# An antibody Fv on the helices of a CopG family regulator

The binder covers a helical surface of a bacterial CopG family transcriptional regulator, where arginines and acidic residues surround a tyrosine beside a patch of leucines. Every structure and binding outcome described here is computed rather than measured.

Target sequence: MDIDRAMVSPGSVFATPAEVCNSSELTLEQKVEILRRWEYDARELQVAADENMAGGEAVSLEDVLAALHQLGDGAGPSTPIKQ

Starting Fv: VH: EVQLVQSGAEVKKPGASVKVSCKASGYTSDKDYVYWVRQAPGQGLEWIGEILIVIDLKNFNEKFKSRATLTVDTSTSTAYLELSSLRSEDTAVYYCAREQLKTYWGQGTLVTVSS VL: DIQMTQSPSSLSASVGDRVTITCKASQNISKYLAWFQQKPGKAPKGLIYSASKLQSGVPSRFSGSGSGTDFTLTISSLQPEDFATYYCQQGFSRPRTFGQGTKVEIK

The predicted pose of the binder on its target:
């Protein structure tokens, strides 16, 4: 995968925030970083949806925060796989 | 339209700890970040660390990681920074900030560390 | 850590002047840049978020532009109340980092 693109445009690389959590190619730090970028994008899309109806396709902020929460609850040592 | 009110100025001796509070009022969300910044006299802004409230996700500037503790009491909408093992170079104004997309700042808390 | 470098460190300008402050990131930070204003003895105040979006209550003479590594804050017609120090901050990665500040003085 293109990790650099995931860091600046996560929705172009992953279909859902959960896919970031489940990636075997990413470190824990990379997963958190990507999801934090996605979080900013989700917050901005909520503002855009209020202005022009474009937000119907956006990943919800709740989905991103749930993925971040999953990493905090289930994260072991810095490994790319779930226990 | 969130307002952040911080606790009053503190004078501490080297080796002590300080705990600064930051109470939010008005419209807030637990999906916000609360972060802390300090400013030494005549200097720029230095980021200390943050909490993403709803999931208690914390991040620190490595410089402060061993001495800083960040907490939030959601029942009172109050965030806390505790900084231990104080030195004279910790003398600064300490600010809390609350961020959604927009950022709102507390008024600052002067912490003076002197013998 | 991502370094943020502001130019100039200080400037003097007259009321009515167009003022431009630049901020350069040591790596691509997309649009995750904020601008803050700080008047002497006061807390910082948010001006711009997401590189170009004006925070509520900020006068329209303030604008931001840029993406990637190079960012600009512009004041289209400087007013006496704009005497302050201006900081950029990146929110792309942690730790969050600030530029060193640009002091704007009114002649």
């Amino acid at each position: 995968m293109d990790i650099d693109r995931a860091m600046v445009s996560p929705g172009s690389v992953f279909a859902t925030p959960a896919e970031v959590c489940n990636s075997s190619e990413l470190t824990l730090e990379q997963k958190v970083e990507i999801l934090r970028r996605w979080e900013y994008d989700a917050r901005e899309l909520q503002v855009a949806a209020d202005e022009n109806m474009a937000g119907g396709e956006a990943v919800s902020l709740e989905d991103v925060l749930a993925a971040l929460h999953q990493l905090g609850d289930g994260a072991g040592p810095s490994t790319p796989i779930k226990q | 339209e969130v307002q952040l009110v911080q606790s009053g100025a503190e004078v501490k001796k080297p080796g002590a700890s300080v705990k600064v509070s930051c109470k939010a009022s008005g419209y807030t969300s637990d999906k916000d970040y609360v972060y802390w910044v300090r400013q030494a006299p005549g200097q720029g802004l230095e980021w200390i660390g943050e909490i993403l409230i709803v999931i208690d996700l914390k991040n620190f500037n490595e410089k402060f990681k061993s001495r800083a503790t960040l907490t939030v009491d959601t029942s009172t909408s109050t965030a806390y920074l505790e900084l231990s093992s104080l030195r004279s170079e910790d003398t600064a104004v300490y600010y809390c900030a609350r961020e959604q997309l927009k950022t709102y700042w507390g008024q600052g808390t002067l912490v003076t560390v002197s013998s | 850590d991502i370094q943020m470098t502001q130019s100039p460190s200080s400037l003097s300008a007259s009321v009515g002047d167009r003022v431009t402050i630049t901020c350069k990131a040591s790596q691509n930070i997309s649009k995750y840049l904020a601008w803050f204003q700080q008047k002497p003895g006061k807390a910082p105040k948010g001006l711009i978020y997401s590189a170009s979006k004006l925070q509520s209550g900020v006068p329209s003479r303030f604008s931001g532009s840029g993406s990637g590594t190079d960012f600009t804050l512009t004041i289209s017609s400087l007013q006496p109340e704009d005497f302050a120090t201006y900081y950029c901050q990146q929110g792309f990665s942690r730790p969050r980092t600030f530029g060193q500040g640009t002091k704007v003085e009114i002649k």

H: and L: mark the binder's heavy and light chains, each numbered sequentially; unprefixed residues are the target's. Each mutant is built from and compared with the incumbent, the best design so far.

## The surface around R36 and Y40

The first mutant is H:L52T/L:R94Y. H:L52 grazes E39, R43 and L65, while L:R94 lies against the like-charged R36. This variant is predicted to bind less strongly. The threonine only brushes L65, and the tyrosine contacts V32 and hydrogen-bonds to R36. Removing an apparent repulsion is not enough, though either edit could be responsible.

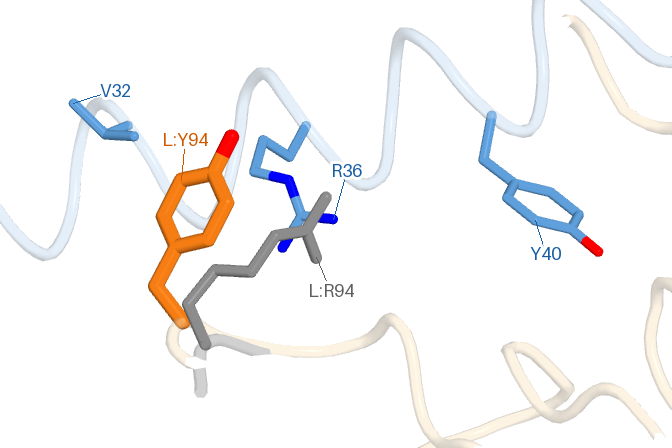
L:R94Y beside V32, R36 and Y40, with the old side chain gray, the new one orange and target residues blue. The close-ups each come from a single predicted structure, whose polar contacts are dashed; the description keeps to bonds found in a majority of the models.

H:Y33F/L:Y32M changes two tyrosines: H:Y33 hydrogen-bonds to E39, and L:Y32 rests on R37 and Y40 while hydrogen-bonding to D41. With these edits, the binder is expected to bind far less tightly. No reliable pose emerges. Losing both hydroxyls and a ring may remove anchors that orient the Fv.

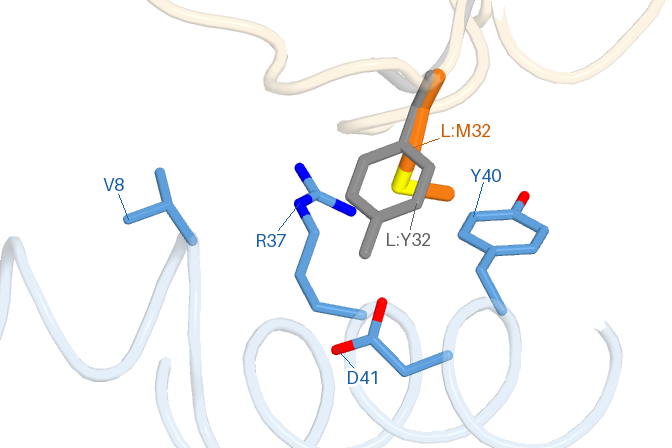
L:Y32M, laid onto the incumbent's pose, near V8, R37, Y40 and D41.

L:S50G removes a CDR-L2 hydroxyl that hydrogen-bonds to E44. In this binder, it has essentially no predicted effect on binding, and serine stays. The pose shifts and the glycine backbone bonds to Y40, perhaps compensating.

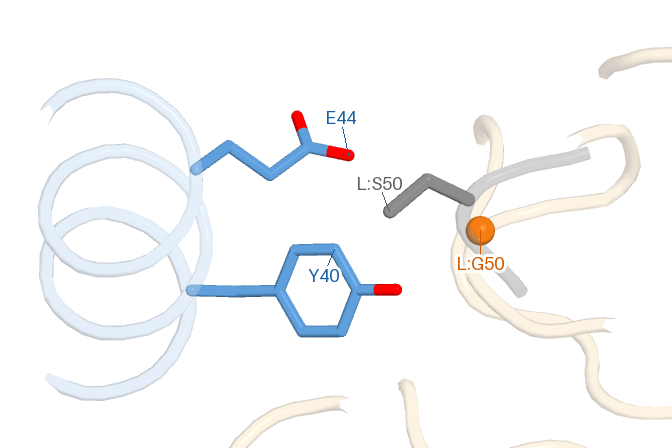
L:S50G with Y40 and E44.

## The heavy-chain loops at R43 and R36

H:Q100Y replaces a CDR-H3 glutamine that scarcely reaches R43. After this edit, the binder is predicted to gain affinity, and the mutant becomes the incumbent. The ring lies against R43, V47 and L61, and L:K53 gains a salt bridge to E44. The likely benefit is burial of nonpolar surface that glutamine leaves uncovered.

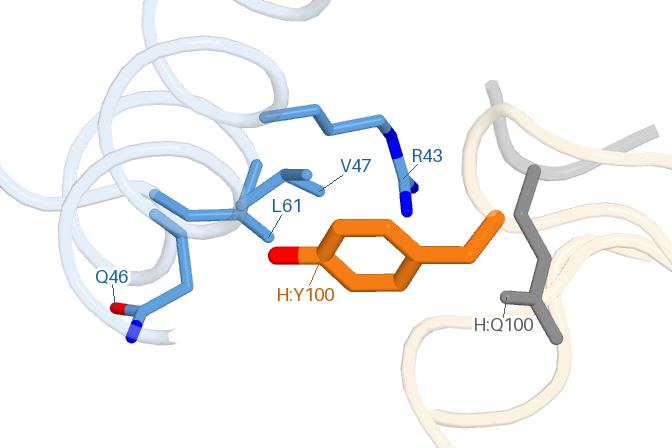
H:Q100Y among R43, Q46, V47 and L61.

H:N59F alters a CDR-H2 residue in marginal contact with R36. The prediction: a worse binder. Phenylalanine reaches R36 and I81, but the pose shifts, suggesting that accommodating the ring disturbs the fit elsewhere.

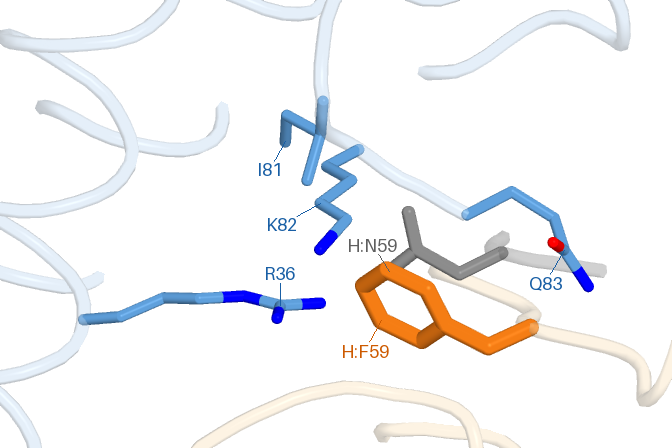
H:N59F with R36, I81, K82 and Q83.

## Both chains along R37 to V47

L:Y32H changes the CDR-L1 ring that contacts R37, Y40 and D41. This variant is predicted to bind more strongly and is carried forward. In this model histidine keeps only the Y40 contact, so the contacts do not explain the gain; a smaller polar ring may simply fit more easily.

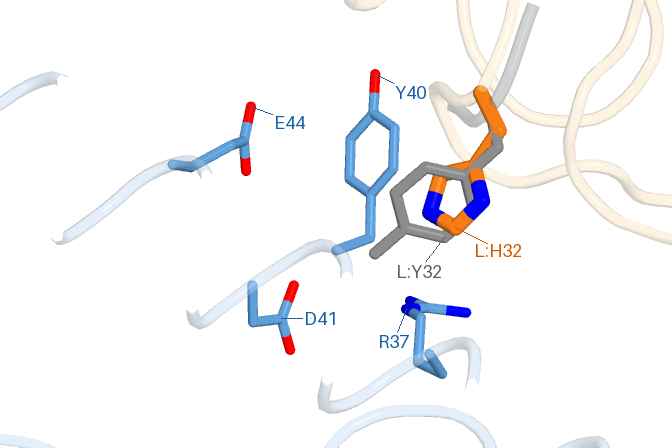
L:Y32H near R37, Y40, D41 and E44.

Next is H:Y33I/H:L101I. H:Y33 now touches R43 as well as bonding to E39, and H:L101 contacts Y40, R43, E44 and V47. With both edits, the binder is expected to bind more tightly, and it becomes the incumbent. H:I33 keeps only R43, while H:I101 lets go of E44. Nearby, H:E50 gains a salt bridge to R36, H:L57 meets R36 and H:L52 meets L65. Removing the bulky tyrosine may let CDR-H2 settle closer, though this mutant cannot separate the edits.

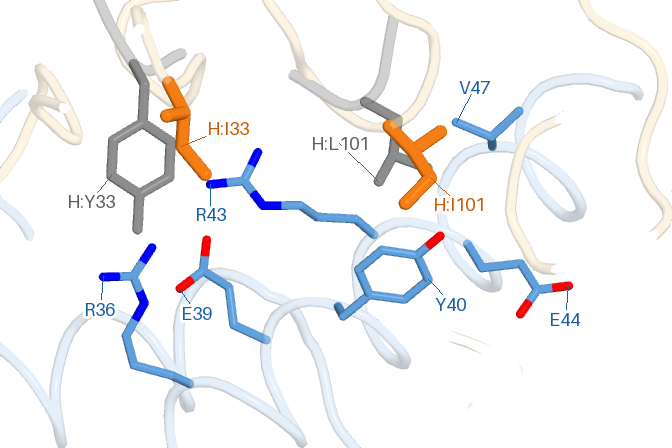
H:Y33I/H:L101I with R36, E39, Y40, R43, E44 and V47.

## The leucine patch and E62

H:K31V/L:H32M edits both chains. H:K31 lies along L61, E62 and L65, forms a salt bridge with E62 and bonds to R43 through its backbone. L:H32 now contacts R37 and Y40 and hydrogen-bonds to D41. Introduced together, the edits severely impair predicted binding. The Fv adopts a different pose, with valine at L68, its backbone bonded to R36, and methionine lacking any stable contact. Either replacement could have released an anchor.

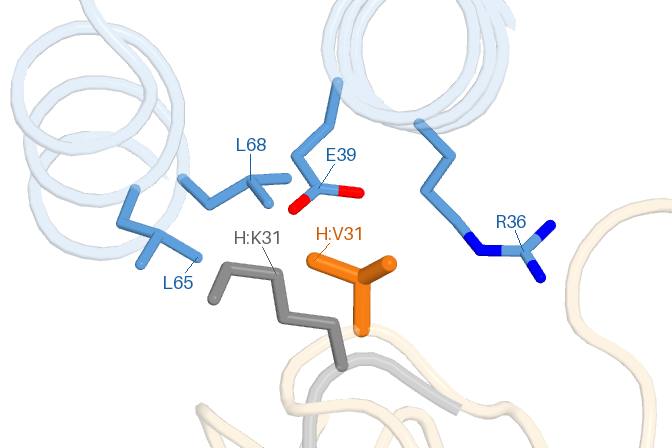
H:K31V near R36, E39, L65 and L68, with the incumbent laid onto the mutant's pose.

H:K31Y/H:Y100F changes that lysine and the tyrosine covering R43, Q46, V47 and L61. After these edits, the binder is expected to show a large loss in affinity. Both rings preserve the packing, but the E62 salt bridge and the backbone bond from H:Y100 to R43 disappear. These polar losses may contribute, as may the bulk of H:Y31.

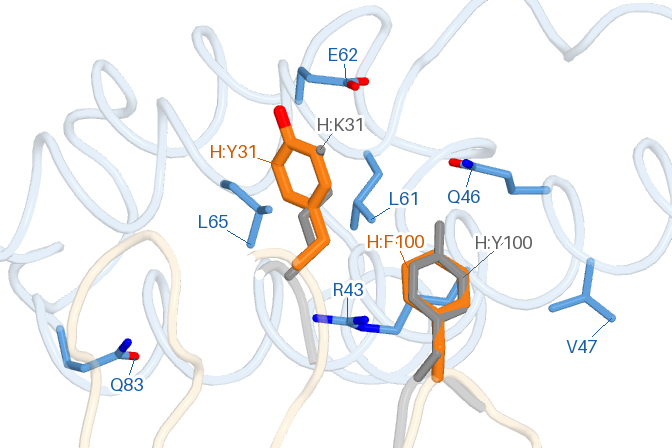
H:K31Y/H:Y100F with R43, Q46, V47, L61, E62 and L65.

## The light chain at E44 and V8

L:S50R replaces the serine that bonds to E44 and, through its backbone, to Y40. The computed result: a much worse binder. Arginine keeps the backbone bond and forms salt bridges with D41 and E44, which looks favorable. Since glycine is tolerated in the starting design, crowding or the cost of stripping water from the charges is a plausible explanation.

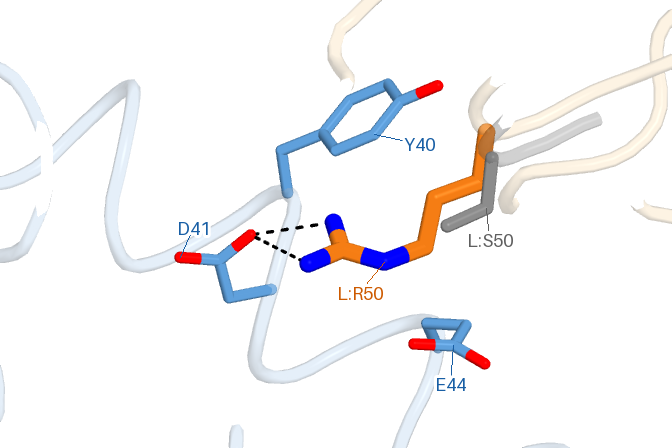
L:S50R beside Y40, D41 and E44.

L:F92L changes a CDR-L3 residue that covers V8 and R37 and makes a backbone bond to R37. The variant is predicted to bind far less strongly. Leucine retains only the packing against R37, the pose shifts, and L:S93 loses its hydrogen bond to R37. The broad ring seems to position this loop.

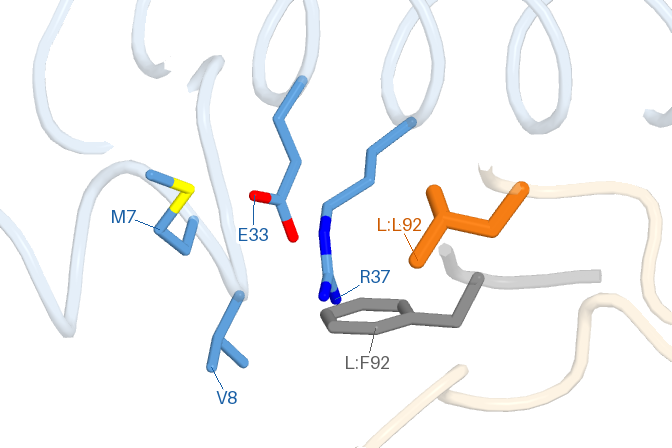
L:F92L with M7, V8, E33 and R37.

## CDR-H1 and CDR-H2, from R43 to H69

H:I33Y restores the original tyrosine where isoleucine touches R43. With this edit, the binder is expected to bind much less tightly. Tyrosine hydrogen-bonds to R36 and E39, but the H:E50 salt bridge to R36 goes, as do the contacts of H:L52 with L65 and H:I55 with L68. This reversal isolates the value of H:I33, which apparently leaves its neighbors room to engage.

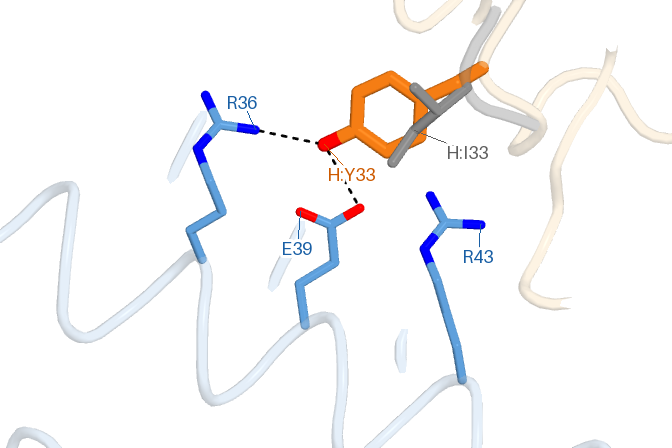
H:I33Y near R36, E39 and R43.

H:I55K/L:H32F replaces the isoleucine on L68 and H69 and the histidine at R37, Y40 and D41. In this binder, the pair sharply impairs modelled binding. The pose changes: lysine lands on R37, and phenylalanine on E62, L65, A66 and H69. A charge at a nonpolar contact, loss of the D41 bond, or both could disfavor the original arrangement.

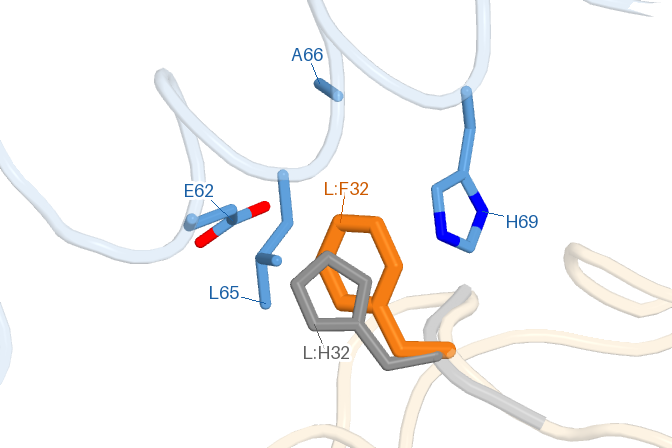
L:H32F near E62, L65, A66 and H69, with the incumbent laid onto the mutant's pose.

H:K31E reverses the charge of the lysine paired with E62. Afterwards, predicted affinity is about level with that of the incumbent, which stays. Glutamate keeps the backbone bond to R43 and the contacts with L61 and L65 despite sitting near E62. Those interactions probably matter more than the salt bridge.

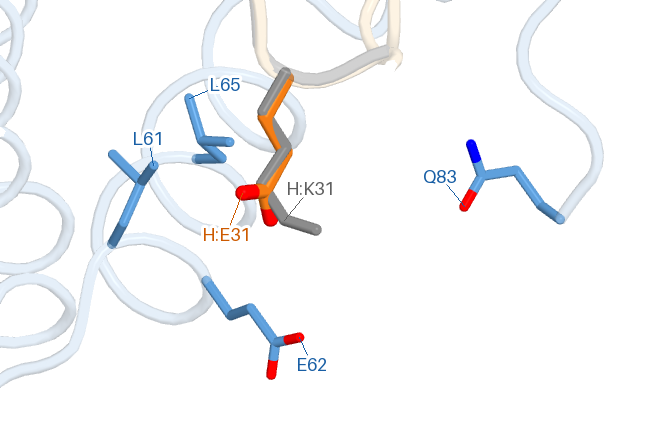
H:K31E with L61, E62, L65 and Q83.

## Glancing contacts at V8, R36 and R43

L:S30A trims a serine that just brushes V8. The prediction: no appreciable change in binding, and the edit is not kept. Alanine brushes V8 too, suggesting that the hydroxyl contributes little.

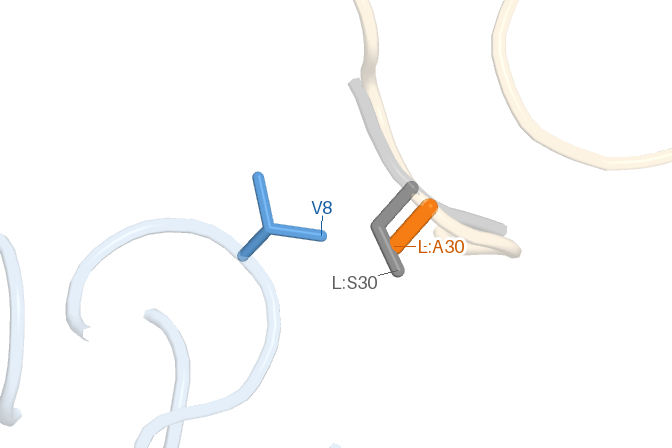
L:S30A beside V8.

L:R94L removes the positive charge near R36. This variant is predicted to bind far less strongly. Leucine contacts R36, but H:L57 and H:N59 lose their hold on that residue, and L:N28 leaves V8. The new contact may draw R36 away from its heavy-chain partners.

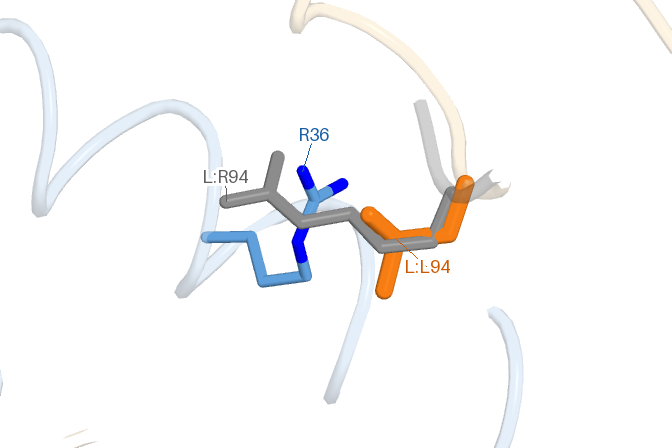
L:R94L beside R36.

H:D32Y replaces a CDR-H1 aspartate that hardly meets R43. With it, the binder is expected to bind far less tightly. Tyrosine reaches R43 no better. Some contacts appear elsewhere, including H:V54 on L65, but H:Y100 loses its backbone bond to R43 and L:N28 loses V8. The aspartate may act indirectly, through loop shape or charge.

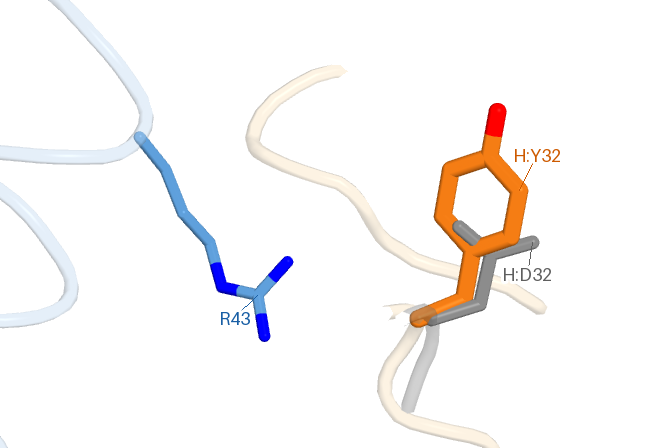
H:D32Y beside R43.

L:R94Y, now on its own, again replaces the arginine near R36. Introduced into this binder, it greatly impairs predicted binding. Tyrosine lies against R36 and hydrogen-bonds to it, yet H:L57, H:N59 and L:N28 lose the same contacts as with leucine. Both replacements seem to trade an existing network for a local contact.

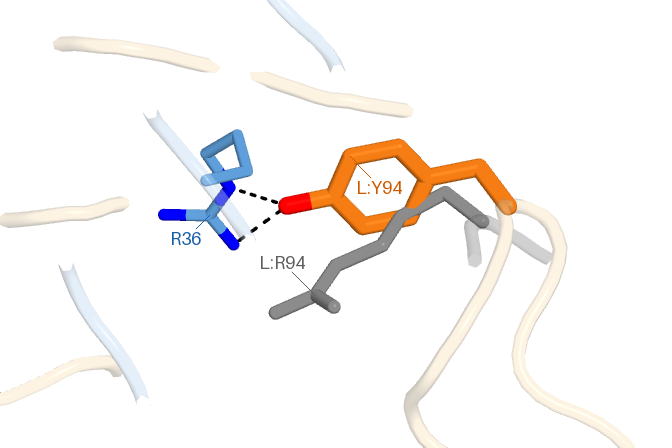
L:R94Y beside R36.

## The whole interface

The best design carries H:Y33I/H:Q100Y/H:L101I/L:Y32H. It is predicted to bind far better than the starting Fv, with a confidently modelled interface.

Final Fv: VH: EVQLVQSGAEVKKPGASVKVSCKASGYTSDKDIVYWVRQAPGQGLEWIGEILIVIDLKNFNEKFKSRATLTVDTSTSTAYLELSSLRSEDTAVYYCAREYIKTYWGQGTLVTVSS VL: DIQMTQSPSSLSASVGDRVTITCKASQNISKHLAWFQQKPGKAPKGLIYSASKLQSGVPSRFSGSGSGTDFTLTISSLQPEDFATYYCQQGFSRPRTFGQGTKVEIK

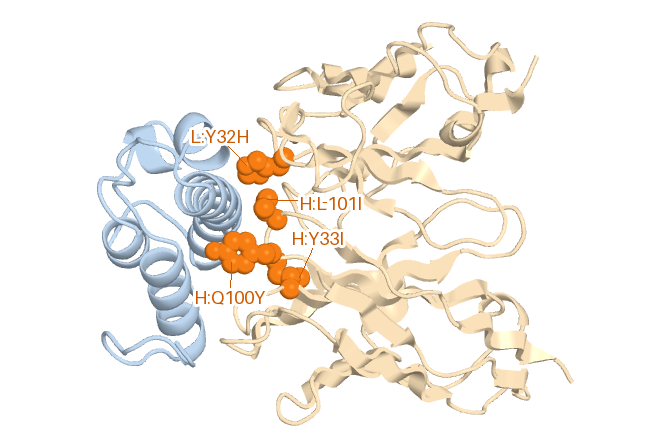
The final complex, with the target pale blue, the binder pale orange and side chains that differ from the start as orange spheres.

The predictions favor nonpolar coverage around R43 and V47, with the ring of H:Y100 reaching L61, an aliphatic H:I101 reaching Y40, and a compact H:I33. CDR-H2 then holds R36 through H:E50, H:L57 and H:N59, and covers L65 and L68 with H:L52 and H:I55. At H:K31, a long side chain of either charge serves alongside the backbone bond to R43.

On the light chain, they favor a small polar ring at L:H32 against Y40, a small residue at L:S50 near E44, and the aromatic L:F92 across V8 and R37. They disfavor tyrosine in place of H:D32 or H:I33, phenylalanine for H:N59, arginine for L:S50, and leucine or tyrosine for L:R94. On this surface, a new contact is expected to help little if it displaces those around it.